Researcher: What is the starting point here? The target is a MaoC/PaaZ C-terminal domain-containing protein from Burkholderiaceae, and the binder is a 66-residue minibinder.
Target sequence: MNAANQDMSMAGRDFDGLNVGDSVELGGFTITDANIVAFAGVGGDFYEVHTDDEAARALGFERRIAHGLLIVSLVDAMKMRCAWRLQAVATLSLTWDYKQAVLSGDRITAVMRVESKRETKRADRGIVVLAIDVFNQRGECVQQGRTTTMMVRRSGL
Starting binder sequence: MAFSFIFEDDDGDKVRVEVSTYKAEDKNGNEREFRRLKVRRDDEEPEATDALFFEALLEADRAFRL

The two are predicted to dock like this:
């Protein structure tokens, strides 16, 4: 059976359905105080720059800022729910650059691109490097990341 | 400047974390210091859950105020 004839929109994209240079918009999300508080509770990071606007201002921010990892987590969720519907198995590595703080009330958007691919010794798997740029509502890049993701390869099942 | 550490579970699986800073130009051409987080598993086999990977991310956040 020729895997190229499968309806990728119904099954989602696996290793063979992603080509180097493909890109997709991940949509947008407005960061709220509730998001920040919930994340502090999950991770245990209640550092005052995230919880107190006066503390944030003392450090040079207009108001409290999101944890950098909250943004990474939200972008990963947007990645998994985007139009590609990635058939991912696991994240093997992550490299993430924090360029600029994301303040409560900011809206983030992101664009993801397939940077590279490689086969593995398992025929039913493949590895894809996904590059992601994250922007605020002013068009400024706030984060840049790469994930190395193990993907399902349906042709090898 | 860079800080690194290793998380290991009871099965001997390891996740390596590095937090570093580097200098680059911002959008206005001014040199600024930026933070980089790197996390990777030693084992590229995909059968294990990412629980240890996620725990390493959370600890990096707490320890380095990312």
């Amino acid at each position: 059976m020729n895997a190229a004839n499968q309806d990728m929109s119904m099954a989602g994209r696996d290793f063979d359905g992603l080509n180097v240079g493909d890109s997709v918009e991940l949509g947008g999300f407005t960061i709220t105080d509730a998001n920040i508080v919930a994340f502090a509770g999950v991770g245990g990071d209640f550092y005052e720059v995230h919880t107190d606007d006066e503390a944030a201002r003392a450090l040079g921010f207009e108001r409290r800022i999101a944890h950098g990892l909250l943004i990474v987590s939200l972008v990963d969720a947007m990645k998994m729910r985007c139009a590609w519907r990635l058939q991912a198995v696991a994240t093997l590595s992550l490299t993430w650059d924090y360029k600029q703080a994301v303040l409560s009330g900011d809206r983030i958007t992101a664009v993801m691109r397939v940077e590279s691919k490689r086969e593995t010794k398992r025929a039913d798997r493949g590895i894809v490097v996904l590059a992601i740029d994250v922007f605020n509502q002013r068009g400024e890049c706030v984060q840049q990341g790469r994930t190395t993701t193990m993907m399902v390869r349906r042709s090898g099942l | 400047m860079a800080f690194s550490f290793i998380f290991e579970d009871d099965d001997g699986d390891k996740v390596r974390v590095e937090v570093s800073t580097y200098k680059a130009e911002d959008k206005n051409g001014n040199e600024r210091e930026f933070r980089r987080l790197k996390v990777r598993r030693d084992d590229e086999e995909p059968e294990a859950t990412d629980a240890l990977f996620f725990e390493a991310l959370l600890e990096a956040d707490r320890a380095f105020r990312l």
How does the design sit?

Modeller: It meets the target with a strand and a helix. Binder strand 3, residues 34 to 41, pairs backbone to backbone with the target strand running from L92 to Y98. On that strand, binder R36 forms a salt bridge with target D97, and binder L37 rests against target L94. The binder helix lays F53 against target T91, S93 and L94, and L57 against target L69. Further along, binder D61 sits near target D45, two negative charges close together. All of this, the poses and the effects alike, comes from computed structures judged at the interface; nothing has been measured.

Researcher: The first candidate has two mutations: K to Y at position 27, in a loop, and F to W at position 53, on the helix. How does it compare with the baseline?

Modeller: It is predicted to bind far more weakly, so the starting design stays the baseline. K27 had a salt bridge with target E140, and F53 filled the space beside T91, S93 and L94. The model finds no trustworthy placement for the variant, so its new contacts can't be read. One possible reason is that tryptophan is too bulky for the space phenylalanine fills, but the two mutations aren't separated.

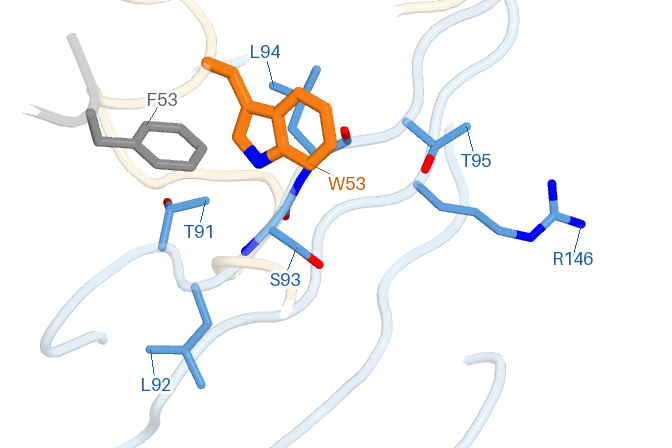
F to W at position 53, laid onto the earlier design's pose, with the old side chain in gray, the new one in orange and target residues including T91, S93 and L94 in blue. In every panel, a dashed line is a polar contact in that particular model; the text counts only contacts that most of the models share.

Researcher: Next, two changes on strand 3: R to H at position 36 and V to S at position 39. What happens?

Modeller: This candidate underperforms the baseline in silico by a wide margin, and the baseline is unchanged. R36 paired its positive charge with target D97 and also lay along T95, while V39 held a backbone hydrogen bond with target L94. Again the variant has no reliable pose. Histidine carries a positive charge much less dependably than arginine, so a weakened pairing with D97 may contribute. The serine could matter too.

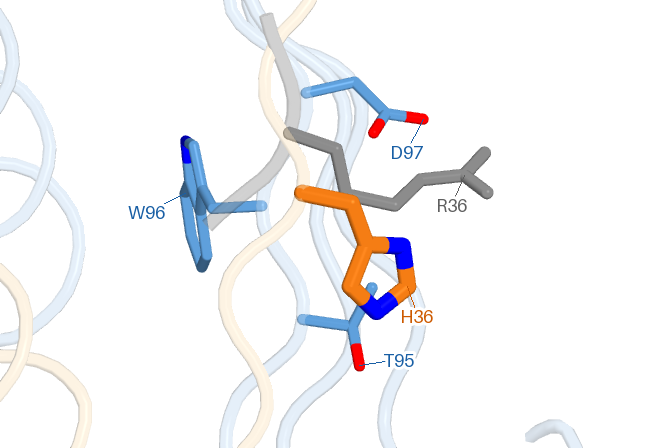
R to H at position 36, laid onto the earlier design's pose, with target residues T95, W96 and D97.

Researcher: What about three together: L to F at position 37, V to E at position 39, and R to Y at position 65, in the loop after the helix?

Modeller: The set is expected to hurt badly, and the baseline holds. L37 covered target L94 and shared a backbone hydrogen bond with W96; V39 had its own backbone bond with L94; R65 only grazed target Y47. No dependable pose emerges for the variant. A plausible inference is that glutamate at 39 puts a charge beside greasy L94, though three mutations at once leave the cause open.

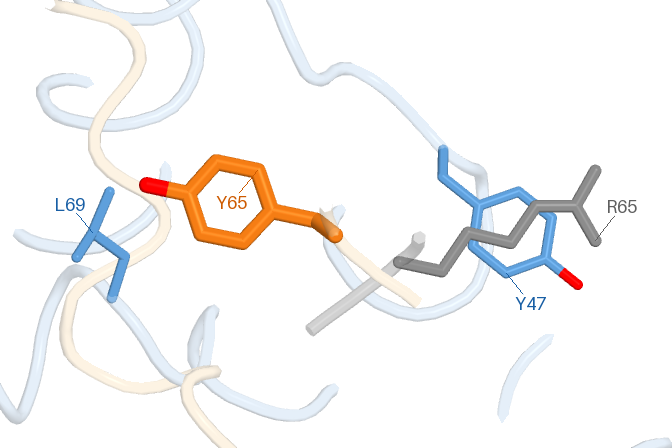
R to Y at position 65, laid onto the earlier design's pose, with target residues Y47 and L69.

Researcher: Position 37 comes up again, now L to E, paired with L to V at position 58 on the helix. Does that combination work?

Modeller: It is predicted to bind much more weakly, so the baseline stays put. L37 is the leucine facing target L94, and L58 made light contact with target F39, G43 and L69. With no confident placement, the new contacts are unknown. Glutamate swaps an oily side chain for a charged one against L94, which probably costs something, but the trimmed side chain at 58 can't be ruled out.

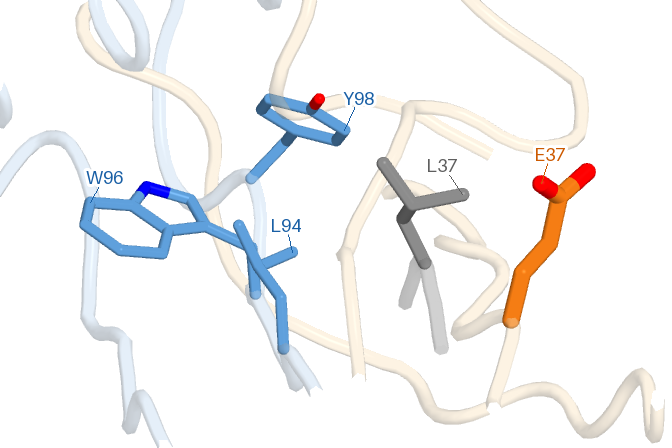
L to E at position 37, laid onto the earlier design's pose, with target residues L94, W96 and Y98.

Researcher: And R to Y at position 40, on strand 3, with L to F at position 57, on the helix?

Modeller: In silico this falls far short of the baseline, which is kept. R40 lay against target S93, and L57 against target L69. The model can't settle the variant at the interface. Phenylalanine is larger than leucine and may crowd L69, but the tyrosine at 40 is an equally open suspect.

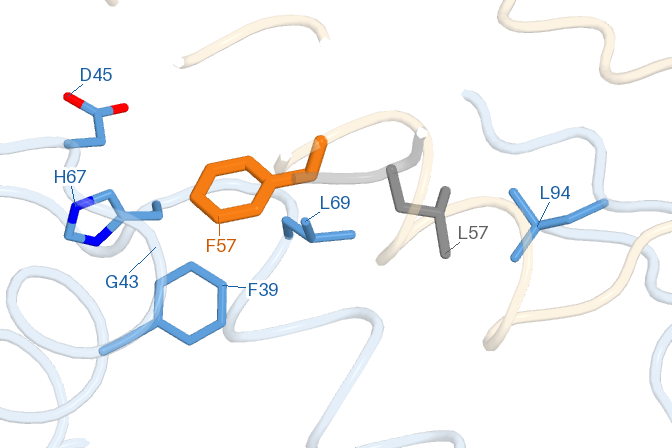
L to F at position 57, laid onto the earlier design's pose, with target residues F39, G43, D45, H67, L69 and L94.

Researcher: Now two helix mutations: F to W at position 54 and D to E at position 61. Which way does this one go?

Modeller: It outperforms the baseline in silico by a plain margin and becomes the new baseline. F54 had no steady contact with the target, whereas W54 reaches S73 and D76. D61 touched L69; E61 touches F39, D45, H67 and L69, though its negative charge still sits near that of D45. The longer, larger side chains probably help by covering more of the target. The gain belongs to the pair, since neither is tested alone.

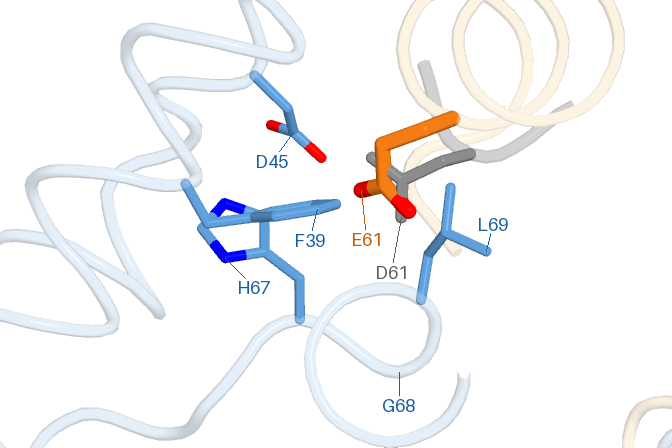
D to E at position 61, with target residues F39, D45, H67, G68 and L69.

Researcher: Building on that, take K to E at position 38 and R to Y at position 41, both on strand 3, plus L to I at position 66, at the chain's end. What do the predictions say?

Modeller: The trio is predicted to bind more tightly, a plain improvement, and it is the baseline from here. E38 still touches target T95, as K38 did. R41 had a side-chain hydrogen bond to the backbone of T91; Y41 gives that up but keeps the backbone bond with L92 and the contact with its side chain. I66 loses a backbone bond with G68 and only brushes L69 and Y98. Elsewhere, W54 now reaches L69. The contacts don't clearly explain the gain, nor do they say which mutation earns it.

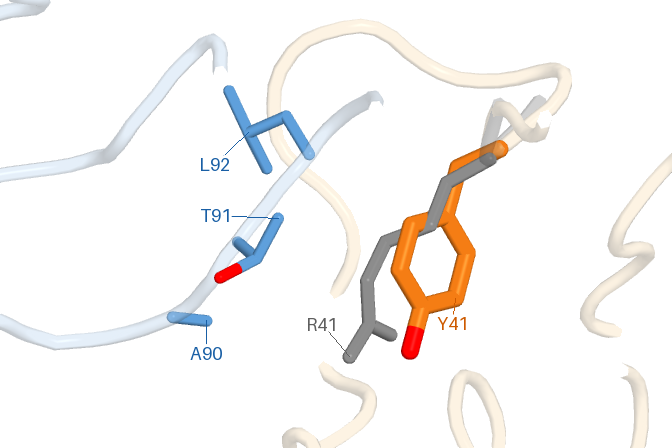
R to Y at position 41, with target residues A90, T91 and L92.

Researcher: Suppose two of those positions change again: Y to Q at 41 and I to L at 66, the latter restoring the original leucine.

Modeller: That candidate is expected to hurt severely, so Y41 and I66 remain in the baseline. Oddly, Q41 keeps both contacts with L92 and adds a side-chain hydrogen bond to the backbone of T91, while L66 regains a firm contact with Y98. The one listed loss is the backbone bond between binder R62 and target G43. These contacts don't account for so large a drop.

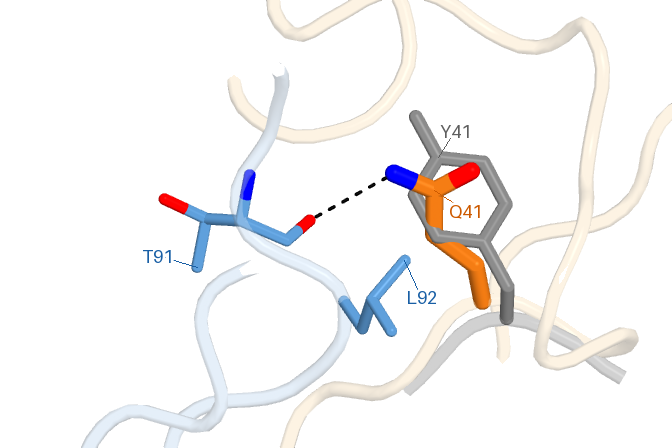
Y to Q at position 41, with target residues T91 and L92.

Researcher: What if V becomes I at position 39 and R becomes Y at position 62, near the end of the helix?

Modeller: The pair underperforms in silico, plainly though not drastically, and the baseline is retained. I39 keeps the backbone bond with L94 and adds side-chain contact there. Y62 still touches target G44 but loses R62's backbone bond with G43. Other contacts appear, including a salt bridge between binder R65 and target D45, yet they don't make up the difference. The lost bond at G43 may be part of the cost.

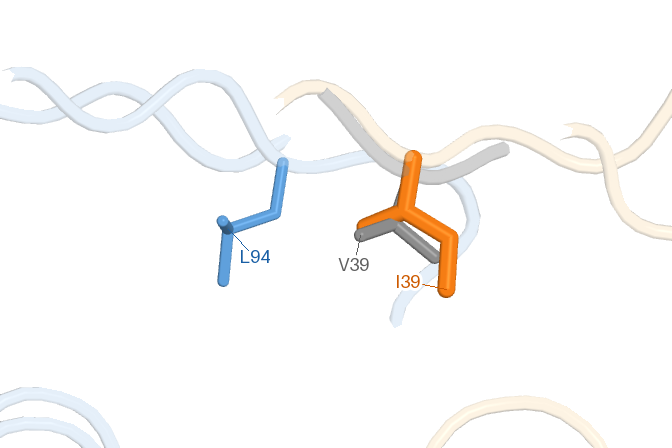
V to I at position 39, with target residue L94.

Researcher: Another triple: R to A at position 35, Y to R at position 41, and R to E at position 65.

Modeller: Predicted binding weakens greatly, and the baseline carries on as before. A35 keeps its backbone bond and its contact with target Y98. R41 holds on to L92 and regains the hydrogen bond to the backbone of T91. At 65, arginine touched D45 and Y47; glutamate keeps Y47 but sets a negative charge near negative D45, which likely counts against it. W54 also loses L69 and V72. The shares of the three can't be divided.

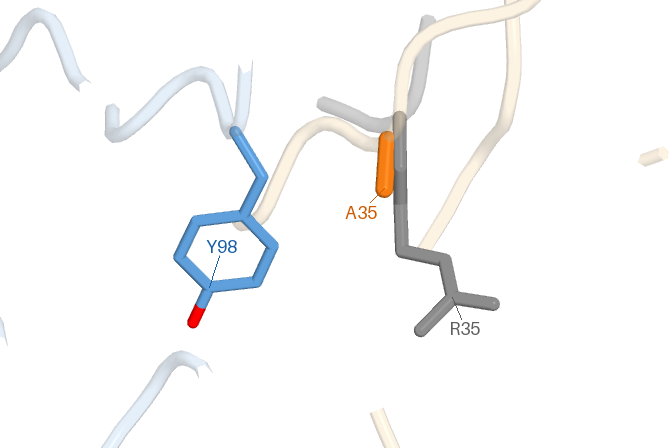
R to A at position 35, with target residue Y98.

Researcher: How about trimming the end of the helix and the loop after it, with E to S at position 61 and R to G at position 65?

Modeller: This one is modelled as a much weaker binder; the baseline keeps both original side chains. E61 rested on F39, D45 and L69, and S61 merely grazes them. R65 touched D45 and Y47, while G65 has only a faint contact with D45. W54 loses L69 as well, and R62 loses its backbone bond with G43. Smaller side chains probably leave this patch poorly covered, even though removing E61 also removes a negative charge near D45.

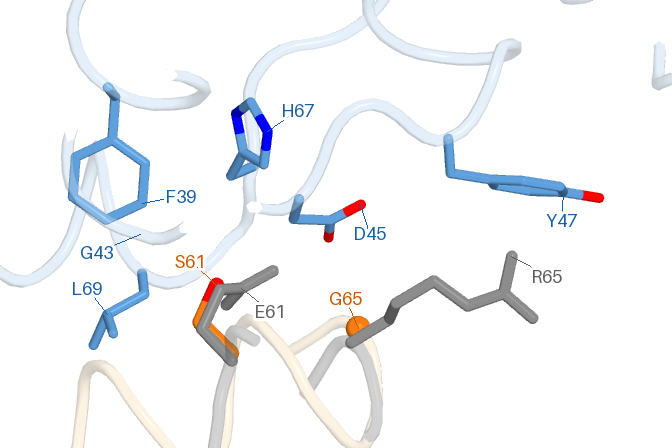
E to S at position 61 and R to G at position 65, with target residues F39, G43, D45, Y47, H67 and L69.

Researcher: Consider R to T at position 35 with L to K at position 57.

Modeller: A large predicted loss, so neither is adopted. T35 preserves the backbone bond and the contact with Y98, and K57 still lies against L69. Around them, though, L58 loses V42, R62 loses its bond with G43, and R65 loses D45. A charged lysine is a poor match for oily L69, which may matter, but T35 shares the suspicion.

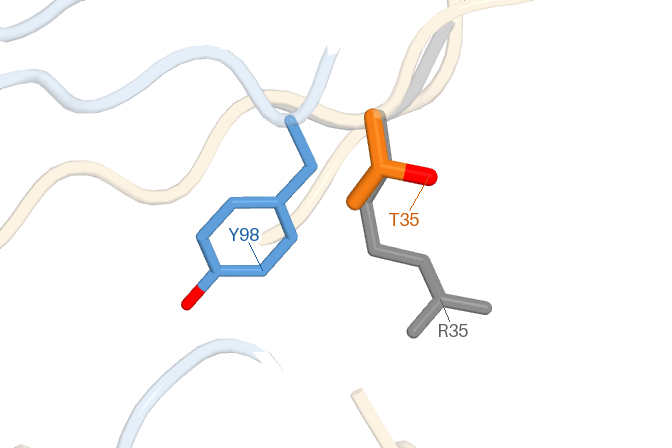
R to T at position 35, with target residue Y98.

Researcher: And three at once: Y to A at position 41, L to F at position 57, and I to K at position 66?

Modeller: The candidate is expected to bind far more weakly, leaving the baseline intact. Y41 bonded with L92 through its backbone and covered it with its ring, L57 lay on L69, and I66 made faint contact with L69 and Y98. No trustworthy pose is available for the variant. Alanine is too small to cover L92 as tyrosine does, one likely factor among three changes.

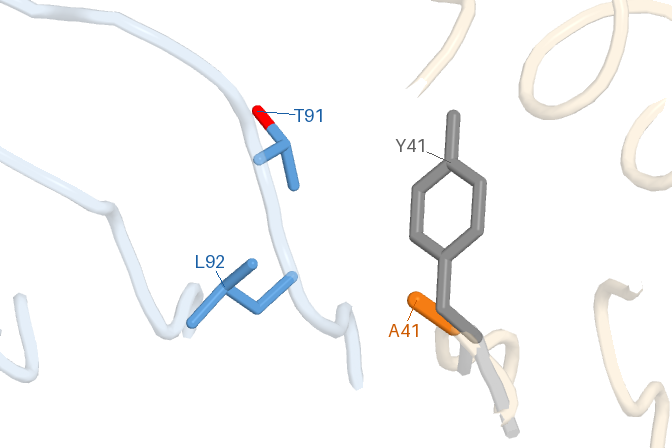
Y to A at position 41, with target residues T91 and L92.

Researcher: Moving to the edge of the interface: Y to P at position 22, on strand 2, and K to L at position 27.

Modeller: Together they are predicted to leave binding about level, so the baseline isn't replaced. Y22 had hydrogen bonds to D97 and K99, and P22 has no lasting contact. K27 by this point only skimmed E140, and L27 doesn't reach the target steadily either. Binder F34 picks up contact with D97, which may offset some of the loss.

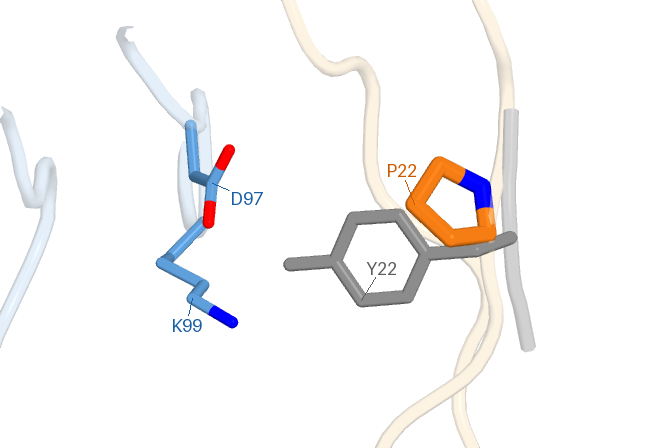
Y to P at position 22, with target residues D97 and K99.

Researcher: Next, A to P at position 48, in the loop before the helix, and E to R at position 55, on the helix.

Modeller: The pair is expected to help, by a plain margin, and becomes the baseline. A48 just skimmed A90, while P48 sits firmly against A90 and L92. That nonpolar contact suits a nonpolar spot and may explain some of the gain. Position 55 has no steady target contact before or after, so its share can't be read from the interface. The gain comes despite losses: R40 leaves S93, and Y41 gives up its backbone bond with L92.

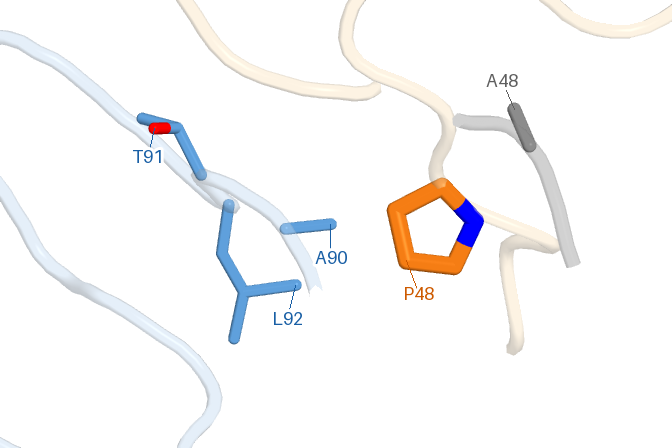
A to P at position 48, with target residues A90, T91 and L92.

Researcher: What about L to S at position 58 with R to Y at position 62?

Modeller: It underperforms the baseline in silico by a wide margin, and the baseline stands. L58 pressed against F39 and V42; S58 only brushes V42, G43 and L69. Y62 keeps G44 but again loses the backbone bond with G43. Swapping an oily side chain for a small polar one beside F39 and V42 is a likely cost, though not an isolated one.

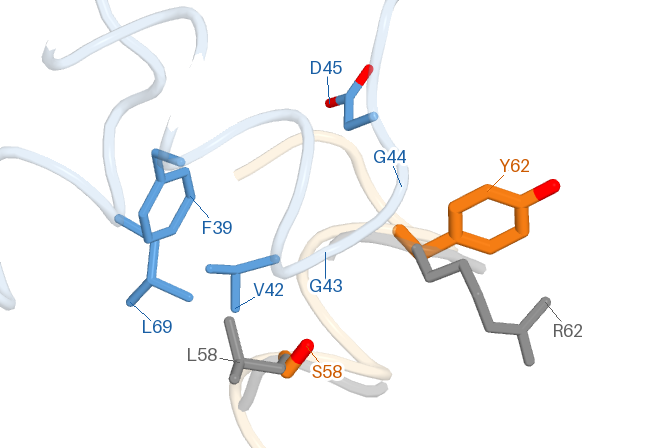
L to S at position 58 and R to Y at position 62, with target residues F39, V42, G43, G44, D45 and L69.

Researcher: So which design is best overall?

Modeller: The one with P48 and R55, which also carries E38, Y41, W54, E61 and I66. It is predicted to bind far more tightly than the starting design.
Final binder sequence: MAFSFIFEDDDGDKVRVEVSTYKAEDKNGNEREFRRLEVRYDDEEPEPTDALFWRALLEAERAFRI

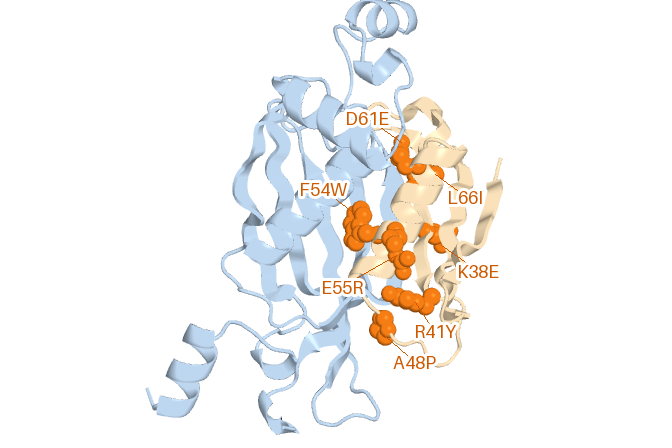
The whole final complex, target in pale blue and binder in pale orange, with the side chains that differ from the start as orange spheres.

Researcher: What does this target want from a binder?

Modeller: The predictions favor a strand paired along target L92 to Y98, with a helix covering the patch from F39 to D76. On the strand, keep a positive charge at 36 for D97 and an oily side chain at 37 for L94. Valine at 39 is the safest choice: serine, glutamate and isoleucine all came in losing sets. Tyrosine is favored at 41 over glutamine, arginine or alanine, though the contacts don't show why. Arginine at 35 is also worth keeping, for equally unclear reasons.

On the helix, leucine suits 57 and 58, beside L69, F39 and V42; bulkier, smaller or charged replacements there all sat in losing candidates. A large aromatic at 54 and glutamate at 61 arrived together in a winning pair. Keep arginine at 62 and 65, and avoid a negative charge at 65, near D45. Proline at 48 looks useful against A90 and L92. Positions 22 and 27 seem more forgiving, at least when changed together to proline and leucine. Most of these mutations were tested in groups, so each is a preference to check singly, not a settled rule.